Q: The target is a DUF1508 domain-containing protein from Rhodospirillales, with this sequence: MGVHDIMITEPHPCRRGFFRRIYARIQTSHTGDYWIWRQIDETGQPLTDAERSFESEDAALSDAVRSLNGQAVAI

The starting binder is an antibody Fv: VH: EVQLVQSGAEVKKPGASVKVSCKASGYYFAVYITHWVRQAPGQGLEWIGGIQALLGRKVYRRKFQGRVTMTADTSTSTVYMELSSLRSEDTAVYYCARLPSFRSGNVWGQGTLVTVSS VL: DVQVTQSPSSLSASVGDRVTITCRSSQSLLLDGRKNYLSWYLHKPGKAPQLLIYEASNRASGVPDRFSGSGSGTDFTLTISSLQPEDFATYYCMQDFEYPYTFGQGTKVEIK

Structure prediction before any mutation:
Amino acid sequence: MGVHDIMITEPHPCRRGFFRRIYARIQTSHTGDYWIWRQIDETGQPLTDAERSFESEDAALSDAVRSLNGQAVAI
Amino acid sequence: EVQLVQSGAEVKKPGASVKVSCKASGYYFAVYITHWVRQAPGQGLEWIGGIQALLGRKVYRRKFQGRVTMTADTSTSTVYMELSSLRSEDTAVYYCARLPSFRSGNVWGQGTLVTVSS
Amino acid sequence: DVQVTQSPSSLSASVGDRVTITCRSSQSLLLDGRKNYLSWYLHKPGKAPQLLIYEASNRASGVPDRFSGSGSGTDFTLTISSLQPEDFATYYCMQDFEYPYTFGQGTKVEIK
């Protein structure tokens, strides 16, 4: 299990066409043979449900960052 | 353990380029932004820019735009910073860092001295 | 760009002294009334900078209780309640409210 503070971006609430940078706290957990992730608040309470499972912590973290970053660059 | 290990010191002539490596271990570097900060002799800390490998995002301080290139190799967990058209004022210790690091503390590389002299 | 300015540029102090360093930002670093995007770093020659305080007032992991940060908006303070021999260093504030990230000019704390 790990806790990771990761920077994400979202549209700036006050400056149209600009983006702000915020940090999301991501909890990863190893359950059985797989990893899950969820976003947590400052007190450790879940903000999201674990919707998908992954073969590694890195894969879970990658999914977390892509999912929470609404401005992700298409590849 | 969480680590950033940088390549060794470099001596360059004006007009040349330098490429400094920064290898991450103990964490999945690609989801974090790796930043570059330098300190010239007798000067304070100066932020250069940053890269997030997973999303392919890069940001450079305007004064370095056009001279700096940051790249990453996720297969080796390594970030690179290349600075071109070197001048004597580019002489500095260059650091890579995961900024800002909150709960798990601070992660900085050991620094790479780049000396630019005739 | 956001600029941050430290005061003083240097100071001399003895072990056991209380030290305060201020950082003033050219614009508010408080986002949505919640978090101040200002951090404090300690830097010694030949070593990498060390994070002391994040979000203006939170101590980083492993940082002794003698370090505290305060302030909000544009005015911030780092306090060392009882200076120790290992605390003689240069201290920097940094804003990460928006790019480009910017450091203060530094405050050198020297042994008296």

With each chain numbered sequentially, where do the two meet?

A: VH Y28, V31, L54 and L55 lie along a target helix, between D58 and N69. Other VH residues reach the target's strands around I6, M7 and Y23, while VL meets target R20, R21 and Y23. These structures, and every verdict on what an edit does to binding, come from computation rather than measurement.

Q: Call the best design so far the template. The first step is VH R57K, at an arginine that hydrogen-bonds to target T9 and N69. What happens?

A: Predicted affinity increases, and this becomes the template. The shorter lysine keeps the bond to N69 but not T9, and VH P100 eases away from target Y23. Those contacts don't readily explain the gain.

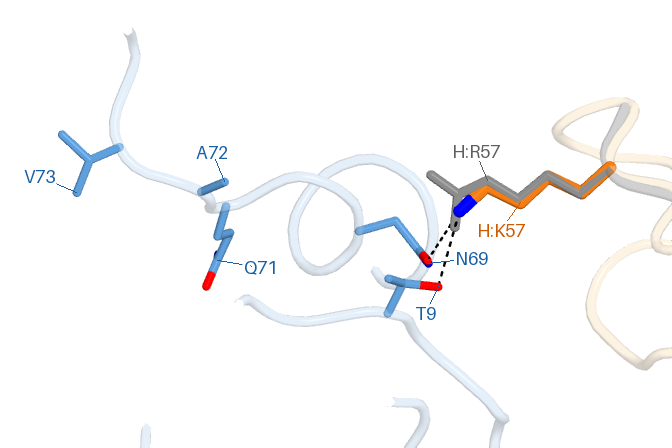
VH R57K near target T9 and N69, with the old side chain gray, the new one orange and target residues blue. Each close-up shows one of several predicted models, with close polar atoms joined by dashes; a bond that most other predictions lack is treated as absent in the text.

Q: VH P100 now only grazes target Y23. What about P100Q?

A: Predicted binding is far weaker, so the template stays. The variant has no reliable pose, which leaves the cause unclear.

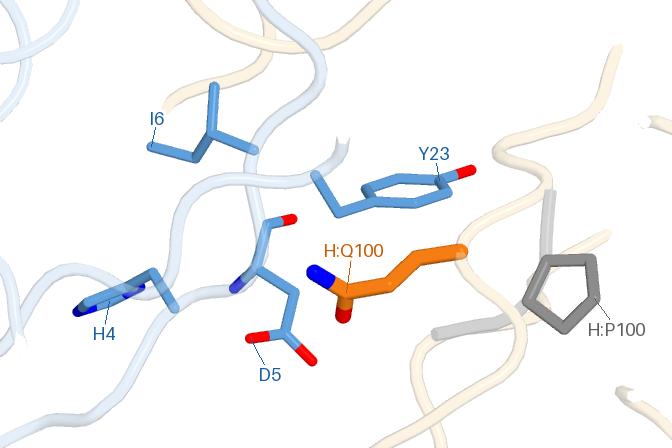
VH P100Q laid onto the earlier design's pose, near target H4, D5, I6 and Y23.

Q: And VH P100W, at the same proline beside target Y23?

A: It scores far below the template, and its placement is uncertain. Tryptophan may be too bulky for the loop as it sits here.

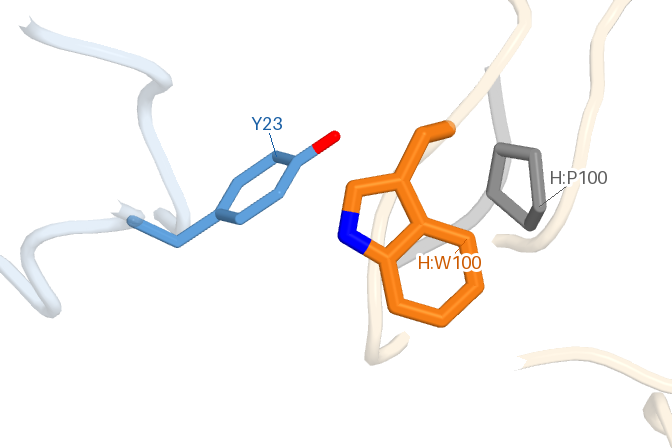
VH P100W beside target Y23.

Q: Suppose VH P100Q comes with VH K58I, at a lysine with no consistent target contact?

A: The pair is expected to hurt badly, again without a dependable pose. P100Q alone does likewise on this template, so little can be said about K58I.

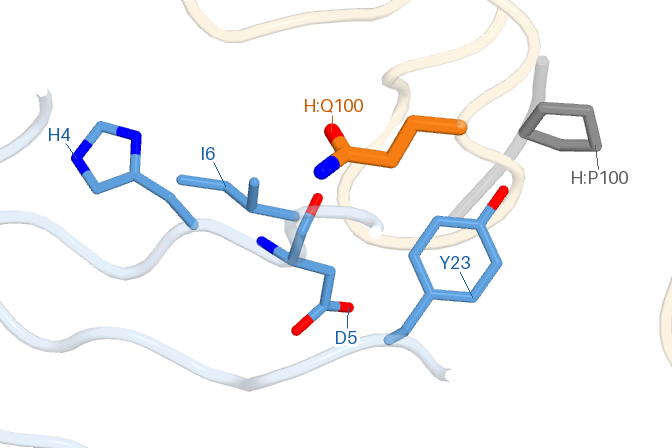
VH P100Q from the paired variant, laid onto the earlier design's pose near target D5 and Y23.

Q: The next step joins VH L55N and L99M. L55 rests against target V65 and N69, and L99 just brushes target Y23. How does it fare?

A: It is a much poorer predicted binder, so both leucines stay. No trustworthy pose emerges. Polar asparagine may suit the greasy V65 poorly, but the two edits can't be separated.

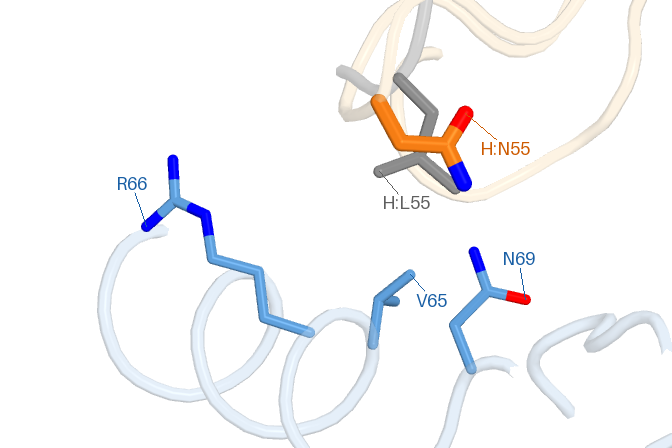
VH L55N near target V65, R66 and N69.

Q: What of VH Q52W with F102I? Q52 hardly reaches target V65, and F102 lies against target D5.

A: Together they are expected to help, and both enter the template. W52 spans target M7, V65 and I75, while I102 settles on target Y23. VH I33, K57 and V59 also gain contact with I75, though VH Y32 lets go of target H4 and I6, and VH L55 of target N69. The broad ring plausibly fills a hydrophobic patch between strand and helix, but either edit could contribute.

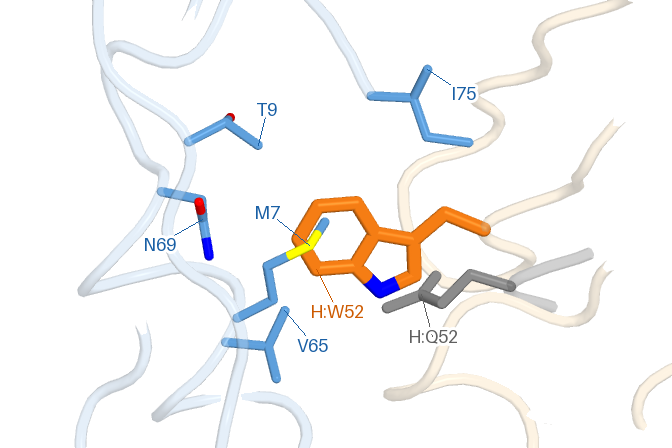
VH Q52W among target M7, V65 and I75.

Q: VH V59 now touches target I75, and VL D32 makes a salt bridge with target R20. What do VH V59M and VL D32Q do together?

A: Predicted affinity decreases, and neither is kept. M59 has no lasting contact, while Q32 hydrogen-bonds to R20 and touches target P13. Giving up a charge pair, a hydrophobic contact or both may outweigh the gains, which include a salt bridge from VH R103 to target D5.

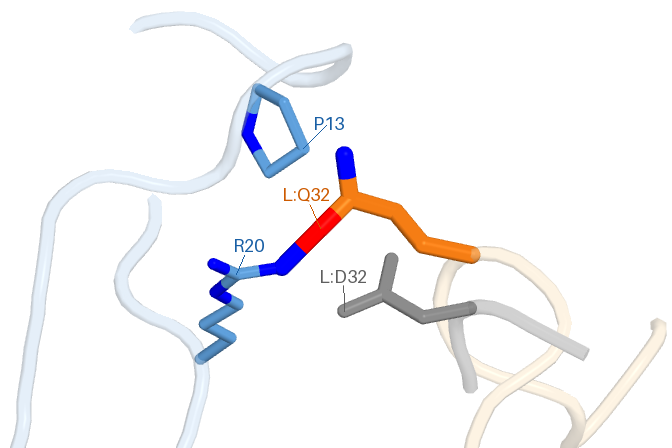
VL D32Q beside target P13 and R20.

Q: How about VH W52L alone, replacing the ring on target M7, V65 and I75?

A: That scores far below the template, so tryptophan remains. Leucine only skims V65 and misses the other two. Being hydrophobic is apparently not enough here, since the side chain also needs the breadth to cover the patch.

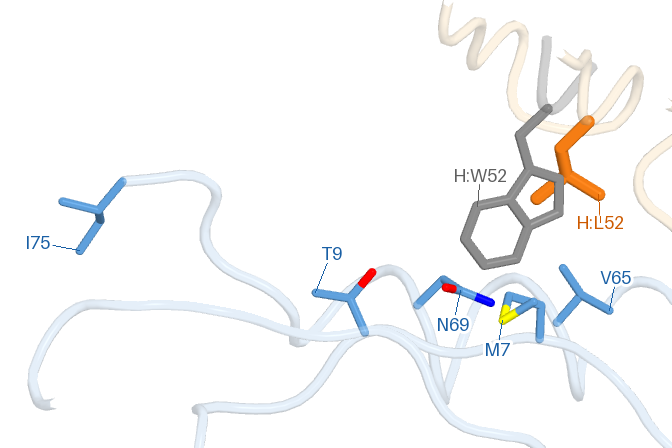
VH W52L near target M7, V65 and I75.

Q: VH Y28 leans on target D58 and L61 and hydrogen-bonds to S62, while VH L55 touches target V65. What follows from Y28V plus L55G?

A: Predicted affinity decreases sharply, and the template holds. The variant can't be placed with confidence. Both edits shrink side chains that cover the helix, a plausible cause, though their shares are unknown.

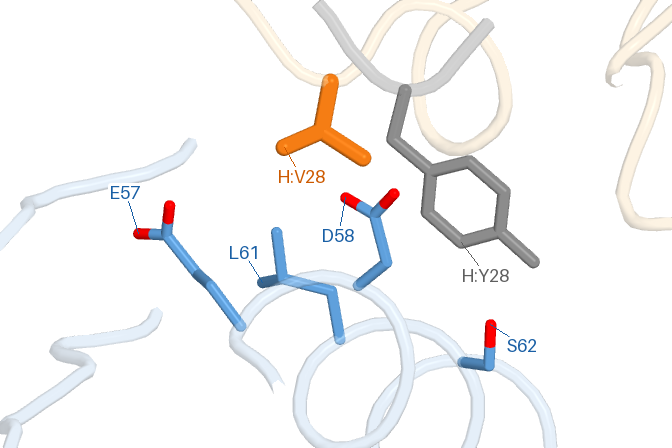
VH Y28V near target D58, L61 and S62.

Q: The next step is VH P100Q on the current template, where the proline still only grazes target Y23. What is the result?

A: Predicted binding is stronger, and Q100 joins the template. It hydrogen-bonds to the backbone of target D5 and lies against Y23. VH S101 gains a backbone hydrogen bond with Y23, VH Y32 returns to target I6, and VH R103 leaves the similarly charged target R25. Since this edit scores far below the earlier template, VH W52, I102 or both probably position the loop so that glutamine can make these contacts.

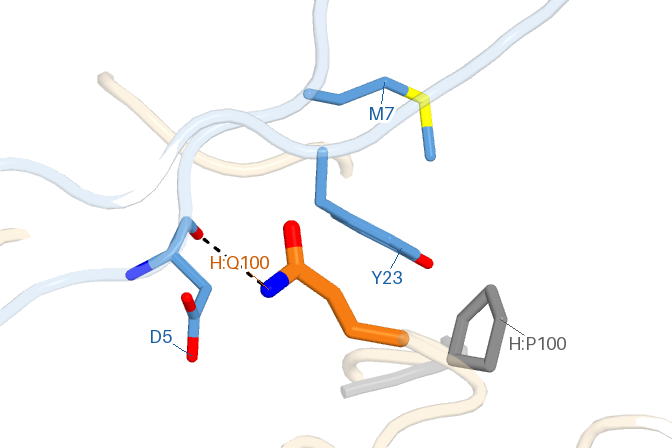
VH P100Q near target D5, M7 and Y23.

Q: VH V31 sits against target L61 and V65. What does V31N do?

A: It makes a far poorer predicted binder and is dropped. Asparagine still touches L61 and hydrogen-bonds to target S62 and the D58 backbone, but it loses V65. VH Y28 also loses its bond to S62, and the recent VH Y32 and S101 contacts go. New hydrogen bonds seem not to repay the lost hydrophobic fit and disturbed neighbours.

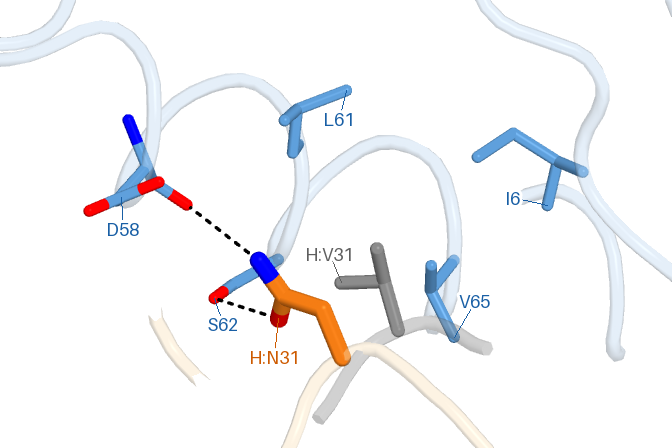
VH V31N near target D58, L61, S62 and V65.

Q: And VH Y28N, at the tyrosine that meets target D58, L61 and S62?

A: Predicted binding is probably weaker, so tyrosine stays. Asparagine keeps only the D58 contact, likely because it is too short to cover L61 and bond to S62.

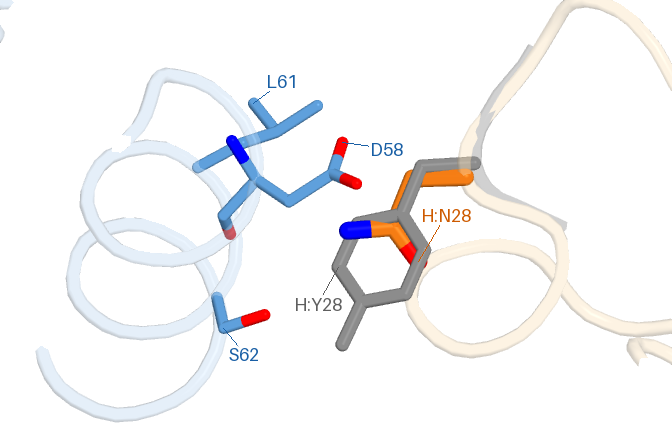
VH Y28N beside target D58, L61 and S62.

Q: What if VH W52I comes with VL E98Y? W52 covers target M7, V65 and I75, while E98 lightly touches target F18 and R21.

A: The combination is expected to hurt greatly and isn't kept. Y98 lies against target H12 and F18 and hydrogen-bonds to H12, but I52 makes no stable contact, and VH I33, K57 and V59 all lose I75. Given W52L, the missing tryptophan is the likelier cause, and E98Y's own effect is unknown.

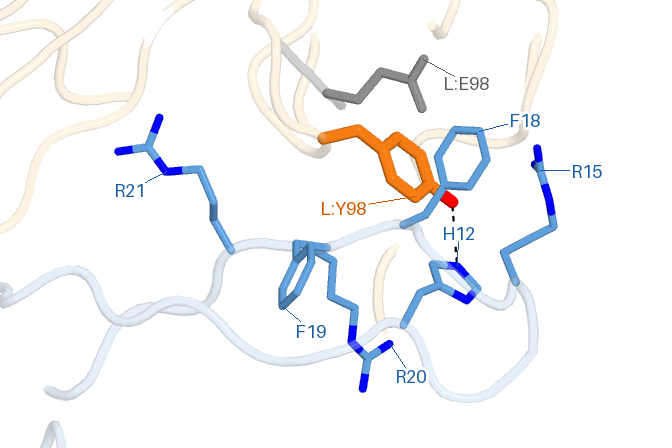
VL E98Y near target H12, F18 and R21.

Q: VH L54 nestles against target S62, V65 and R66. How does L54W compare?

A: It scores far below the template, with no convincing pose. Leucine may already fill the space against the helix, leaving little room for a large ring.

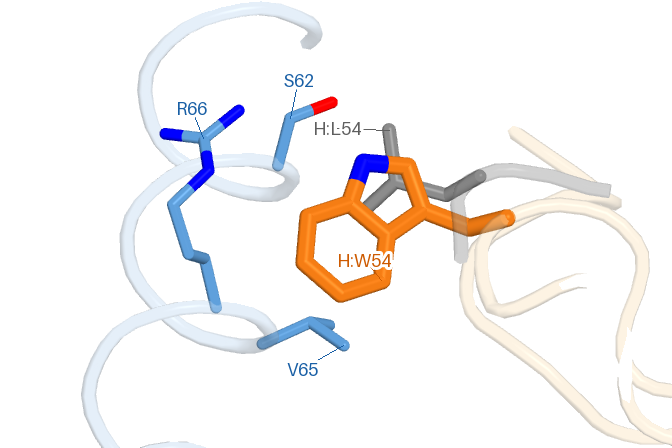
VH L54W beside target S62, V65 and R66.

Q: VL D96 hydrogen-bonds through its backbone to target R21. What about D96E?

A: Predicted affinity is about the same, and the template keeps aspartate. The bond persists, presumably because a backbone contact cares little about a slightly longer side chain of the same charge.

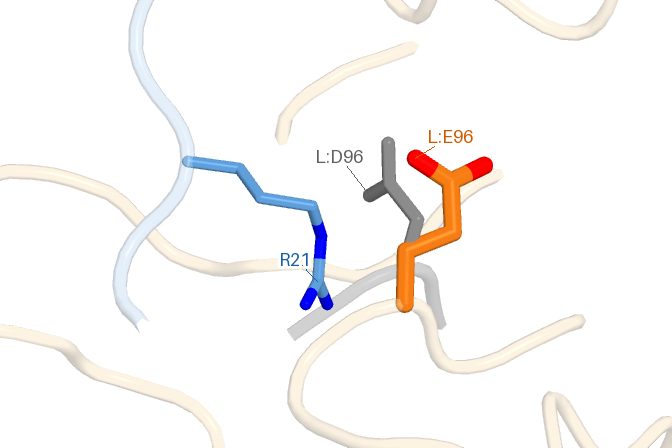
VL D96E beside target R21.

Q: What does VH Q100R do, where glutamine bonds to the target's D5 backbone and touches Y23?

A: Predicted binding is much weaker, so glutamine stays. Arginine keeps both contacts, and although VH Y32 loses target I6, new contacts form with target R66 and R15. The added charge or length might be unwelcome, but the contacts don't account for so large a drop.

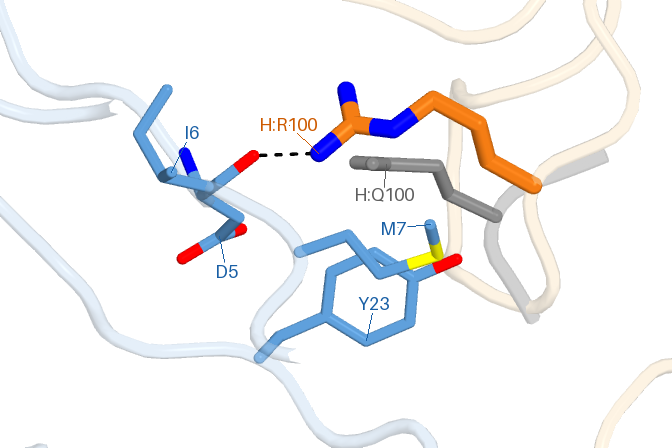
VH Q100R near target D5, I6 and Y23.

Q: And VH Y28N together with L54Q? Y28 meets target D58, L61 and S62, and L54 meets target S62, V65 and R66.

A: Predicted affinity decreases steeply, and neither edit is kept. There is no reliable pose to inspect. Y28N alone looks milder, which suggests that a polar residue at VH 54 adds to the damage, at least in this pairing.

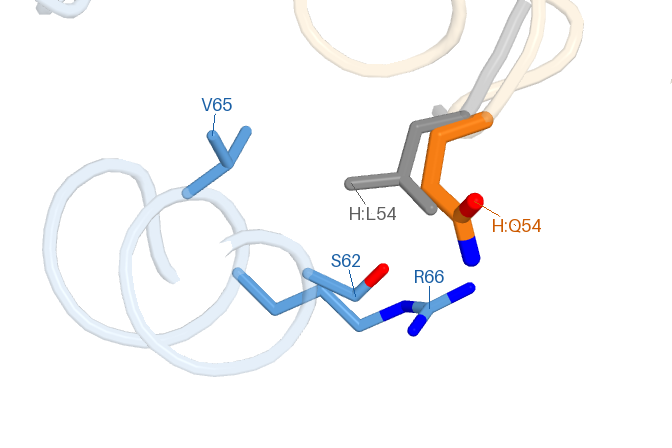
VH L54Q laid onto the earlier design's pose, near target S62, V65 and R66.

Q: Which design comes out best overall?

A: The one carrying VH Q52W, R57K, P100Q and F102I, with VL unchanged. It scores far above the start, and its interface is predicted with moderate confidence.

Its sequence is: VH: EVQLVQSGAEVKKPGASVKVSCKASGYYFAVYITHWVRQAPGQGLEWIGGIWALLGKKVYRRKFQGRVTMTADTSTSTVYMELSSLRSEDTAVYYCARLQSIRSGNVWGQGTLVTVSS VL: DVQVTQSPSSLSASVGDRVTITCRSSQSLLLDGRKNYLSWYLHKPGKAPQLLIYEASNRASGVPDRFSGSGSGTDFTLTISSLQPEDFATYYCMQDFEYPYTFGQGTKVEIK

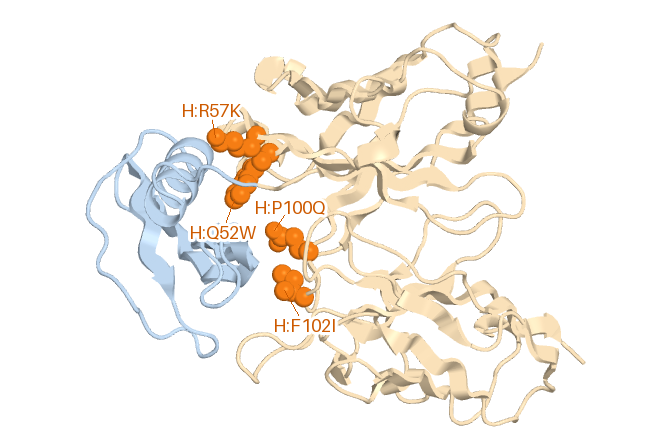
The whole final complex, with the target pale blue, the binder pale orange and the side chains that differ from the start as orange spheres.

Q: So what does this target want from a binder?

A: The predictions favor a broad aromatic ring at VH 52, covering target M7, V65 and I75, with VH I33, K57 and V59 gathered around I75. Along the target helix they favor tyrosine at VH 28 and moderately sized hydrophobic side chains at VH 31 and 54. Leucine probably suits VH 55 too, though that evidence comes only from paired edits.

At target D5 and Y23 they favor a neutral hydrogen-bonding glutamine at VH 100, but only in the template that already has VH W52 and I102. VL supplies backbone hydrogen bonds with target R21, and the salt bridge from VL D32 to target R20 appears worth keeping.

They argue against smaller aliphatic residues at VH 52, small or polar replacements along the helix, tryptophan at VH 54, and arginine or tryptophan at VH 100 in the settings tried. Extra hydrogen bonds are not expected to help when they cost the hydrophobic fit around target V65 and I75.